The starting design was a 69-residue minibinder of three helices, modelled against ComF operon protein 2 from Sporolactobacillus. It lay across a mostly helical stretch of the target. Every structure and change in binding described here came from computer prediction, and none was measured in an experiment.

Target sequence: MIIHNMMEDAVKDILEKQWGNLSISCYCSECKMDVLAMSLNRLKPHYIRNRAGMMYTKANLMTEQSRATILTAIVESSKVVSAHPCHR

Starting design: SDLEEARRLLIEFLRQVLREILEEEEEEPMSEEEMRREAEAIADDLIRQWRSQGMSAREIIAELRAALQ

Co-folded model of the target and the binder:
Amino acid sequence: MIIHNMMEDAVKDILEKQWGNLSISCYCSECKMDVLAMSLNRLKPHYIRNRAGMMYTKANLMTEQSRATILTAIVESSKVVSAHPCHR
Amino acid sequence: SDLEEARRLLIEFLRQVLREILEEEEEEPMSEEEMRREAEAIADDLIRQWRSQGMSAREIIAELRAALQ
């Protein structure tokens, strides 16, 4: 089994659901990936390799507090990307 | 009770998570009984943890219904 940062899955899910609601200067896939990367770098990683740990982590990441923390990182990252789009 | 409803919803959520994990890792399937037993054990532990942190049974139900949509 490959070591996986479960925060990647959580952030990707929230970003996909909120992408259209972000106030960002460019909605292209490259800017979306920049927002994703910057958001992950602002958040504590959750590297898990066993099944039980993955189940505990997934459940704890679904809470309103965890989702709010992730969304805050996404919104802050979108402001940075909107001001300085990397693909230009 | 709200606690029993919370437990039931959490078990269902964890069974879904377990199925996704098993599919992604391409491991042999677990029996439904094995999956239920593991989900039940983790659910009981999580509810104890969340209740000790101040979450009510109703708050747990609300989180799970949103997650299961």

From the binder's first helix, Phe13, Leu14, Val17, Leu18 and Ile21 covered a face of the target running from Arg51 to Met62. In the second helix, Glu38 formed a salt bridge with target Arg51, while Ile42, Asp45 and Leu46 gathered around target Tyr56 and Trp50 hydrogen-bonded to target Asn60. Glu63 and Leu64 of the third helix met target residues 62 to 64. Each mutant was made from, and compared with, the best design up to that point, called the parent sequence.

## Mutant 1: Leu64Phe

Leu64, in the binder's third helix, rested against target Met62. With Leu64Phe, computed binding went up, and this mutant became the parent sequence. The ring kept Met62 and also reached target Ala59, probably filling the nonpolar patch more completely. Binder Trp50 traded its contact with Met62 for packing against target Asn60 and Thr63.

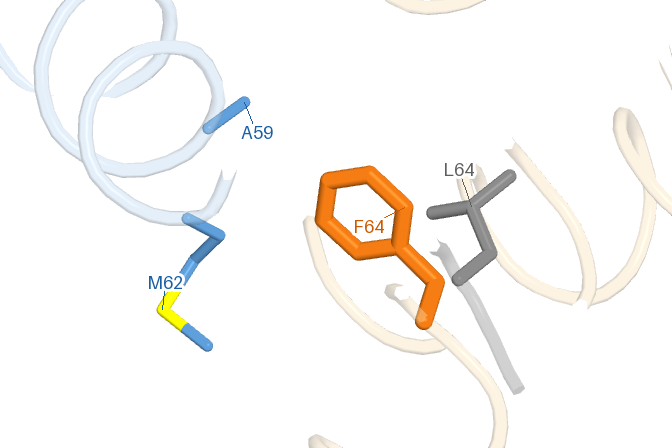
Leu64Phe beside target Ala59 and Met62, with the old side chain gray, the new one orange and target residues blue, as in all close-ups. Here and below, any dashes link polar atoms that lie close in one sampled model; the text goes by what most predictions agree on, which may be fewer bonds.

## Mutant 2: Gln49Arg

Gln49, in the binder's second helix, only grazed target Asn60. Gln49Arg left predicted binding essentially unchanged and was not kept. The arginine found no stable partner on the target, so little seemed to be gained or lost.

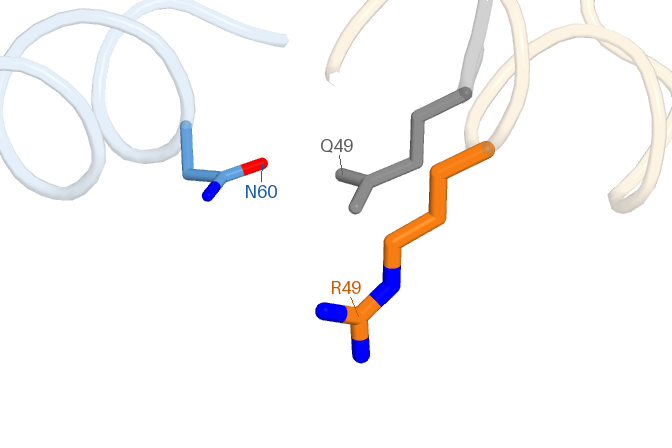
Gln49Arg with target Asn60.

## Mutant 3: Glu25Gln + Gln49Arg

Gln49Arg was next paired with Glu25Gln, in the first helix, where the glutamate lightly brushed target Met54. The pair came out ahead in the prediction, and both substitutions entered the parent sequence. Binder Arg49 now lay against target Tyr56, while Gln25 made only faint contact with target Arg49 and Met54. Since Gln49Arg alone had been neutral, the gain apparently required Glu25Gln, either by itself or in combination.

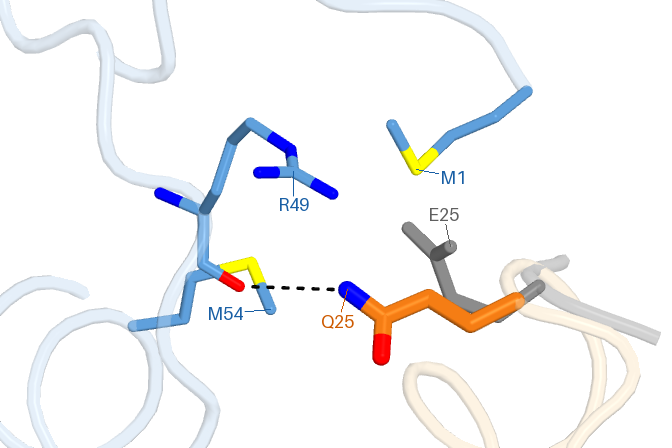
Glu25Gln with target Met1, Arg49 and Met54.

## Mutant 4: Phe13Leu + Glu38Asn

Binder Phe13 spanned target Lys58, Ala59 and Met62, and Glu38 paired with target Arg51 while touching target Met55. The double mutant was predicted to bind far worse, and the model could not place it reliably. Both side chains had become smaller, which may have thinned the packing in separate places, but their effects could not be told apart.

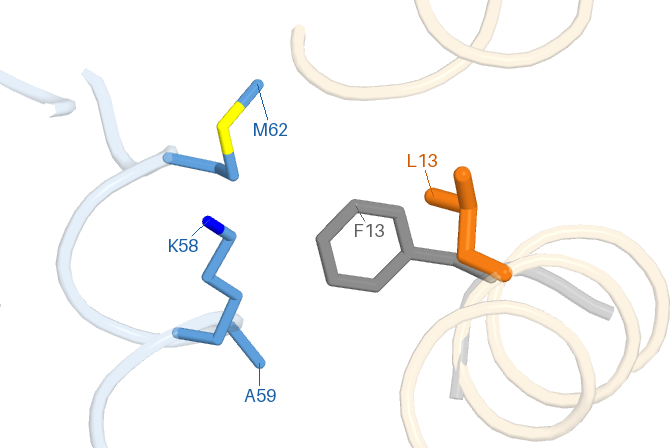
Phe13Leu laid onto the parent's pose, with target Lys58, Ala59 and Met62.

## Mutant 5: Leu22Arg

Leu22, in the binder's first helix, was marginally in contact with target Arg51. Computed binding fell sharply with Leu22Arg. The new side chain held no lasting contact with the target, and binder Met30 came to rest on Arg51. A positive charge near that arginine may have been unfavorable, or the leucine may have supported the binder's own fold.

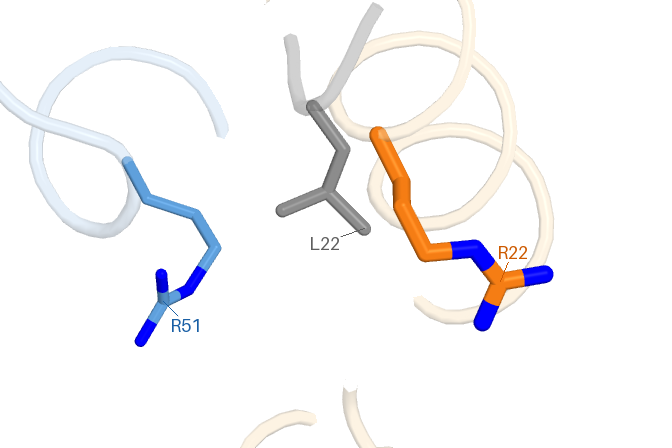
Leu22Arg with target Arg51.

## Mutant 6: Leu22Phe + Ala39Gln

Leu22Phe was combined with Ala39Gln, at a second-helix position that just reached target Met55. This mutant was expected to be a much weaker binder. Phe22 and Met30 of the binder settled against target Arg51, binder Ile21 lost its hold there, and Gln39 stayed peripheral. The added bulk may have disturbed the existing fit, although neither substitution was tested alone.

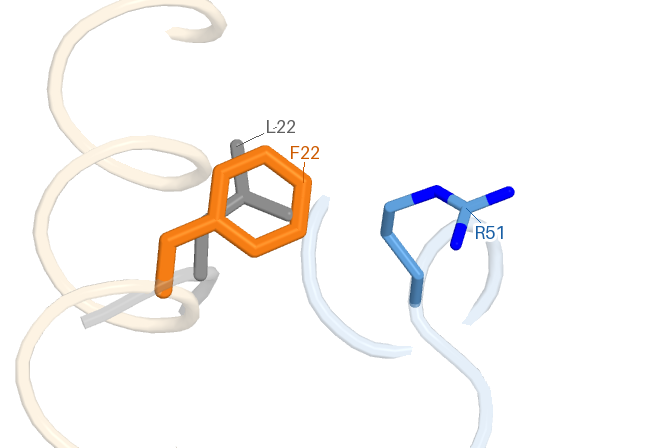
Leu22Phe with target Arg51.

## Mutant 7: Glu38Tyr

Glu38Tyr replaced the binder residue that formed the salt bridge to target Arg51 and touched target Met55. Predicted binding stayed about level, and the parent sequence was retained. Tyrosine packed against both residues, while binder Ile21 lost contact with Arg51. The salt bridge thus appeared replaceable, perhaps because an aromatic ring can also lie favorably against arginine.

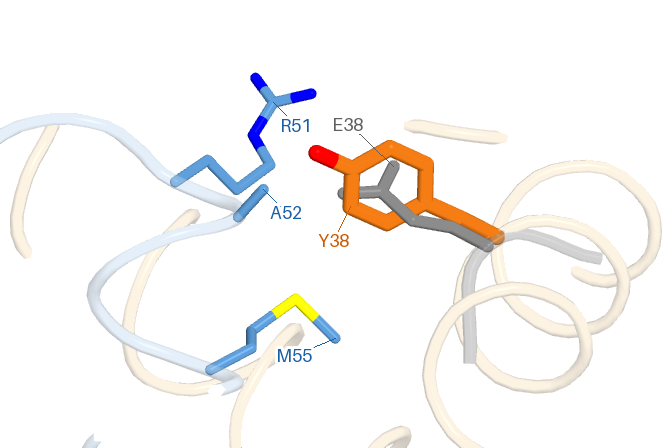
Glu38Tyr with target Arg51, Ala52 and Met55.

## Mutant 8: Ile21Thr

Ile21, in the binder's first helix, lay against target Arg51 and Met54. Ile21Thr came out far behind in the prediction. Threonine kept Met54 but no longer reached Arg51, suggesting that a smaller, more polar side chain covered too little of this surface.

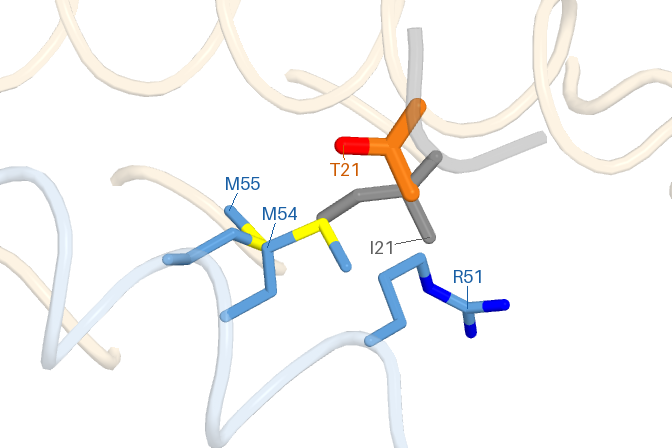
Ile21Thr with target Arg51, Met54 and Met55.

## Mutant 9: Leu18Lys

One helical turn earlier, binder Leu18 sat against target Arg51 and Met55. Leu18Lys greatly reduced predicted binding and left no trustworthy model of the complex. Lysine would have put a positive charge into a hydrophobic contact and next to an arginine, both likely penalties.

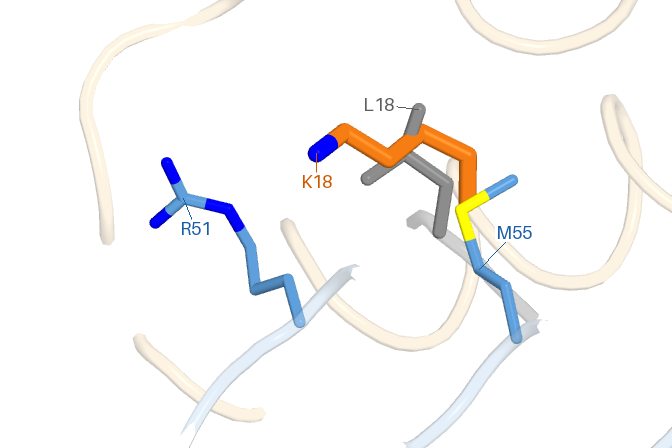
Leu18Lys with target Arg51 and Met55.

## Mutant 10: Leu10Ala + Leu18Phe

Leu18Phe was tested at the same site together with Leu10Ala, which shortened a first-helix residue that skimmed target Ala59. The mutant was predicted to bind much worse, and its placement was uncertain. The ring may have crowded target Arg51 and Met55, or the alanine may have left a cavity within the binder.

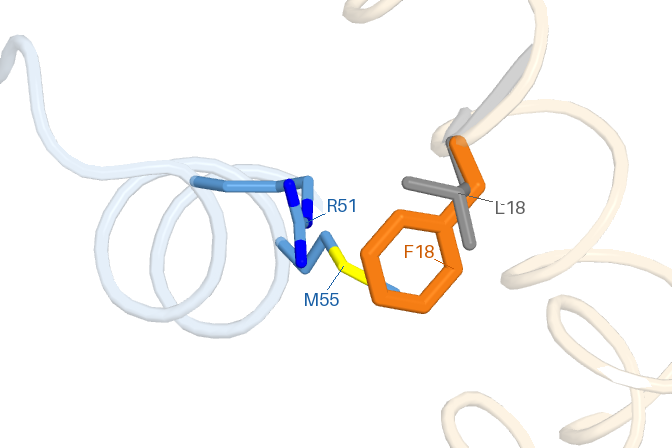
Leu18Phe laid onto the parent's pose, with target Arg51 and Met55.

## Mutant 11: Asp45Trp

Asp45, in the binder's second helix, both touched and hydrogen-bonded to target Tyr56. With Asp45Trp, computed binding went down. Tryptophan preserved the packing but lost the hydrogen bond, and binder Arg49 formed one to Tyr56 instead. The small acceptor apparently suited this tyrosine better than a large ring did.

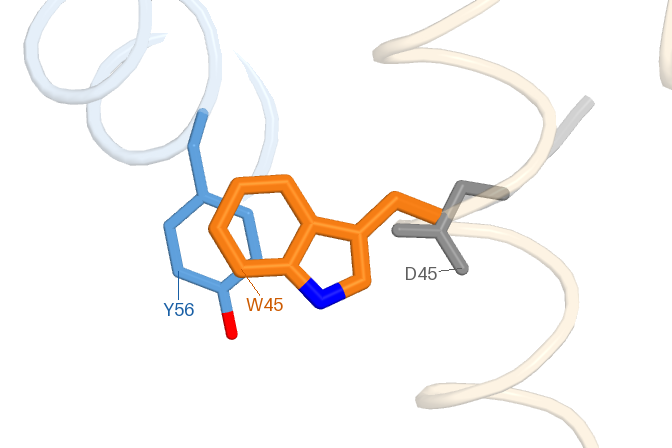
Asp45Trp with target Tyr56.

## Mutant 12: Leu10Glu + Phe13Met

These substitutions changed binder Leu10, on the fringe of target Ala59, and Phe13, which covered target Lys58, Ala59 and Met62. Predicted binding dropped steeply, and no dependable binding arrangement emerged. A charge at a hydrophobic position and the loss of the ring were both plausible causes.

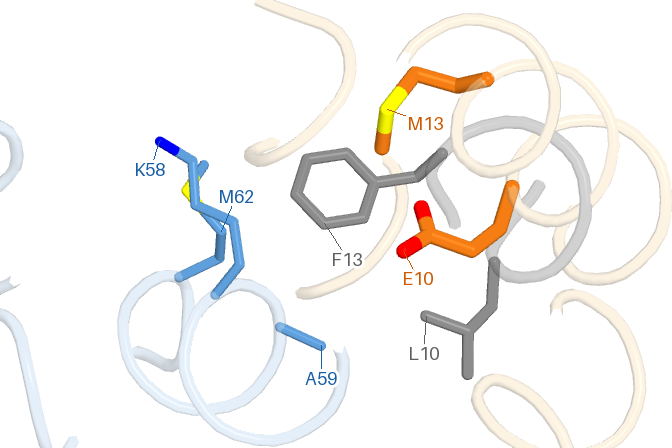
Phe13Met and Leu10Glu laid onto the parent's pose, with target Lys58, Ala59 and Met62.

## Mutant 13: Ile21Gly

Ile21Gly removed the binder side chain that lay on target Arg51 and Met54. The result was expected to be a far weaker binder. Only a trace of contact with Met54 remained. As with threonine, lost nonpolar coverage was the likely reason, and glycine may also have destabilized the helix.

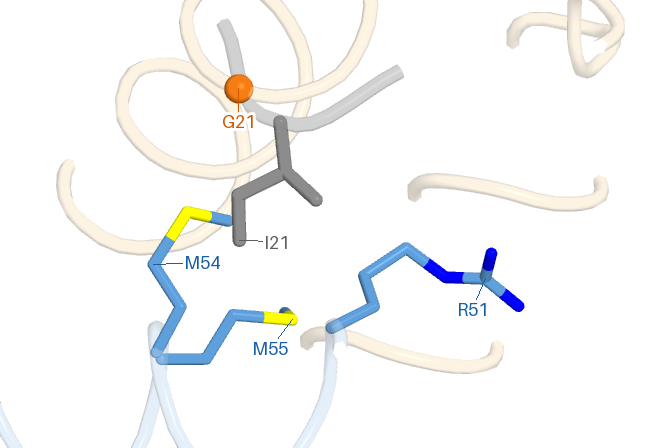
Ile21Gly with target Arg51, Met54 and Met55.

## Mutant 14: Glu63Tyr

Binder Glu63 touched target Thr63 and hydrogen-bonded to the backbone of target Glu64, close to that residue's like charge. Glu63Tyr made no real difference to computed binding and was not adopted. Tyrosine lay along target Met62, Thr63 and Glu64. Broader packing and relief of repulsion may have offset the lost hydrogen bond.

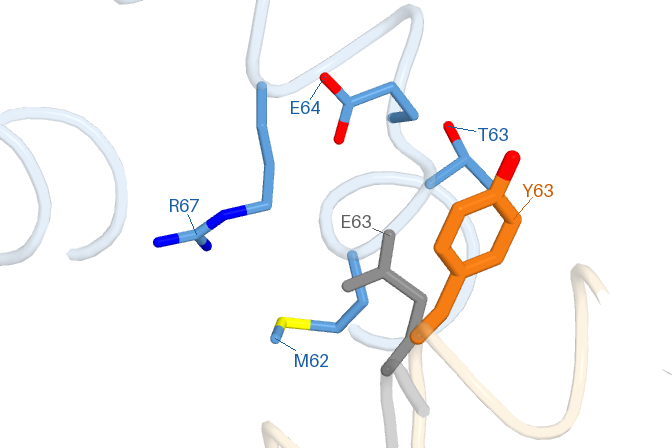
Glu63Tyr with target Met62, Thr63, Glu64 and Arg67.

## Mutant 15: Phe13Trp + Met30Leu

Phe13Trp enlarged the binder's ring over target Lys58, Ala59 and Met62, and Met30Leu altered a loop residue at the edge of target Arg51. The mutant came out about even in the prediction, so the parent sequence stood. Trp13 kept the same partners and Leu30 remained marginal, while small gains and losses of packing elsewhere seemed to cancel. Position 13 appeared to have room for a larger aromatic residue.

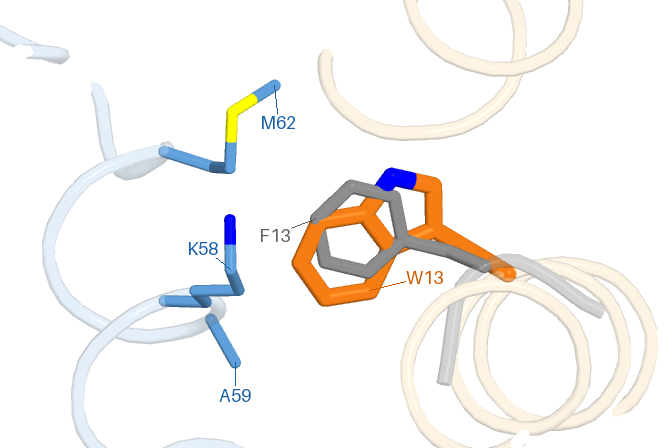
Phe13Trp with target Lys58, Ala59 and Met62.

## Mutant 16: Leu14Tyr

Leu14, in the binder's first helix, pressed against target Met55. Leu14Tyr was predicted to bind far worse, and the model gave no convincing complex. The site was probably too confined for a rigid ring with a polar hydroxyl group.

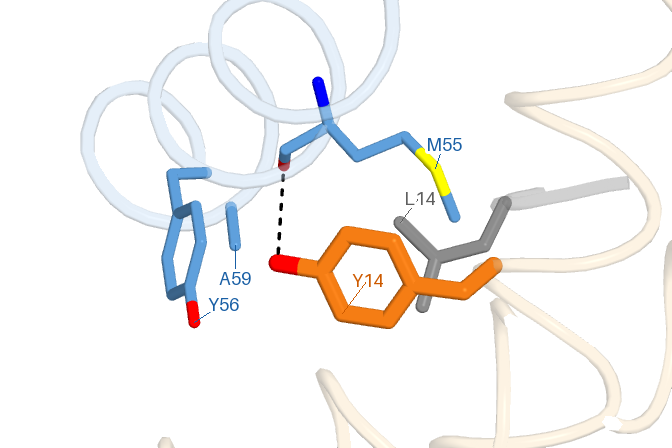
Leu14Tyr with target Met55, Tyr56 and Ala59.

## Mutant 17: Phe64Tyr

Phe64Tyr added a hydroxyl to the binder ring lying on target Ala59 and Met62. Predicted binding was reduced. Tyrosine hydrogen-bonded to the Ala59 backbone and touched target Thr63, leaving Met62 to binder Ala67. Binder Trp50, however, lost its packing on Ala59 and Asn60 and its hydrogen bond to Asn60. The new bond seemed to cost more in neighboring contacts than it returned.

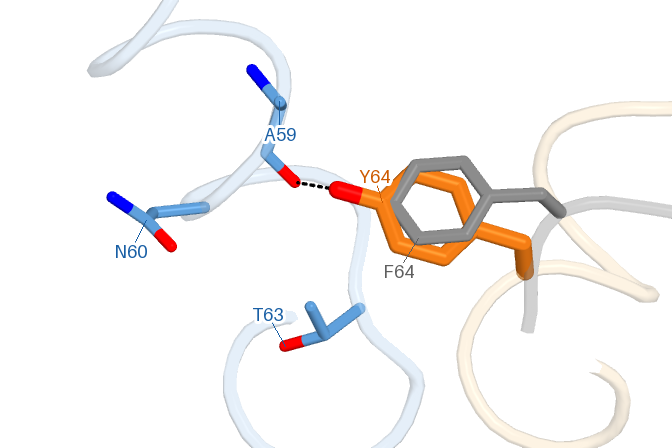
Phe64Tyr with target Ala59, Asn60 and Thr63, the earlier binder laid onto the new pose.

## Mutant 18: Met55Arg

The binder's own Met55, in the loop before its third helix, had rested on target Thr63 since the first mutant. Met55Arg improved predicted binding and was kept. Arginine maintained that contact, and binder Ala67 gained one with target Met62. A long polar side chain may suit this edge of the interface, but the contacts did not clearly explain the gain.

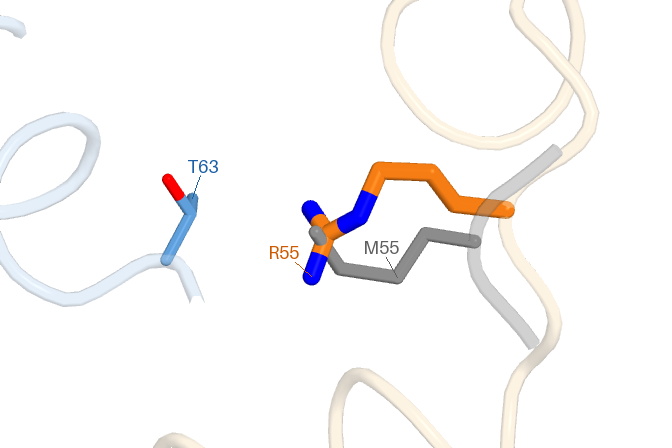
Met55Arg with target Thr63.

## What the predictions favored

The best design carried Glu25Gln + Gln49Arg + Met55Arg + Leu64Phe. Its interface was modelled with confidence, and it was predicted to bind far better than the starting design.

Final design: SDLEEARRLLIEFLRQVLREILEEQEEEPMSEEEMRREAEAIADDLIRRWRSQGRSAREIIAEFRAALQ

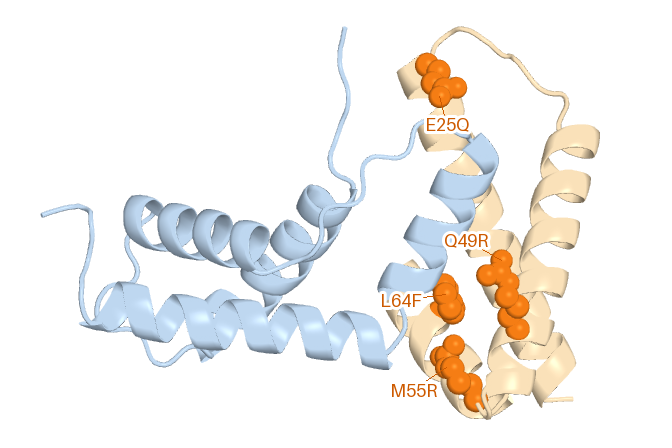
The final complex, with the target pale blue, the binder pale orange and the side chains that differ from the start shown as orange spheres.

The predictions favored a closely fitted hydrophobic face on the binder's first helix. Leu14, Leu18 and Ile21 covered target Arg51, Met54 and Met55, and Leu22 lay alongside. Every mutant that altered one of these aliphatic residues fared much worse. An aromatic residue at position 13 appeared to suit target Lys58, Ala59 and Met62, although it was only changed alongside other substitutions. Val17, Ile42, Leu46 and Trp50 also carried the interface but were never varied.

Elsewhere on the binder, the models preferred aspartate at 45, hydrogen-bonded to target Tyr56, and phenylalanine at 64, over target Ala59 and Met62. At the rim they favored Gln25 together with Arg49, and arginine at 55, while positions 38 and 63 accepted either glutamate or tyrosine. They argued against shrinking residue 21, placing positive charge at 18 or 22 near target Arg51, putting large rings at 14 or 45, and adding a hydroxyl at 64 that disturbed Trp50's hold on target Asn60.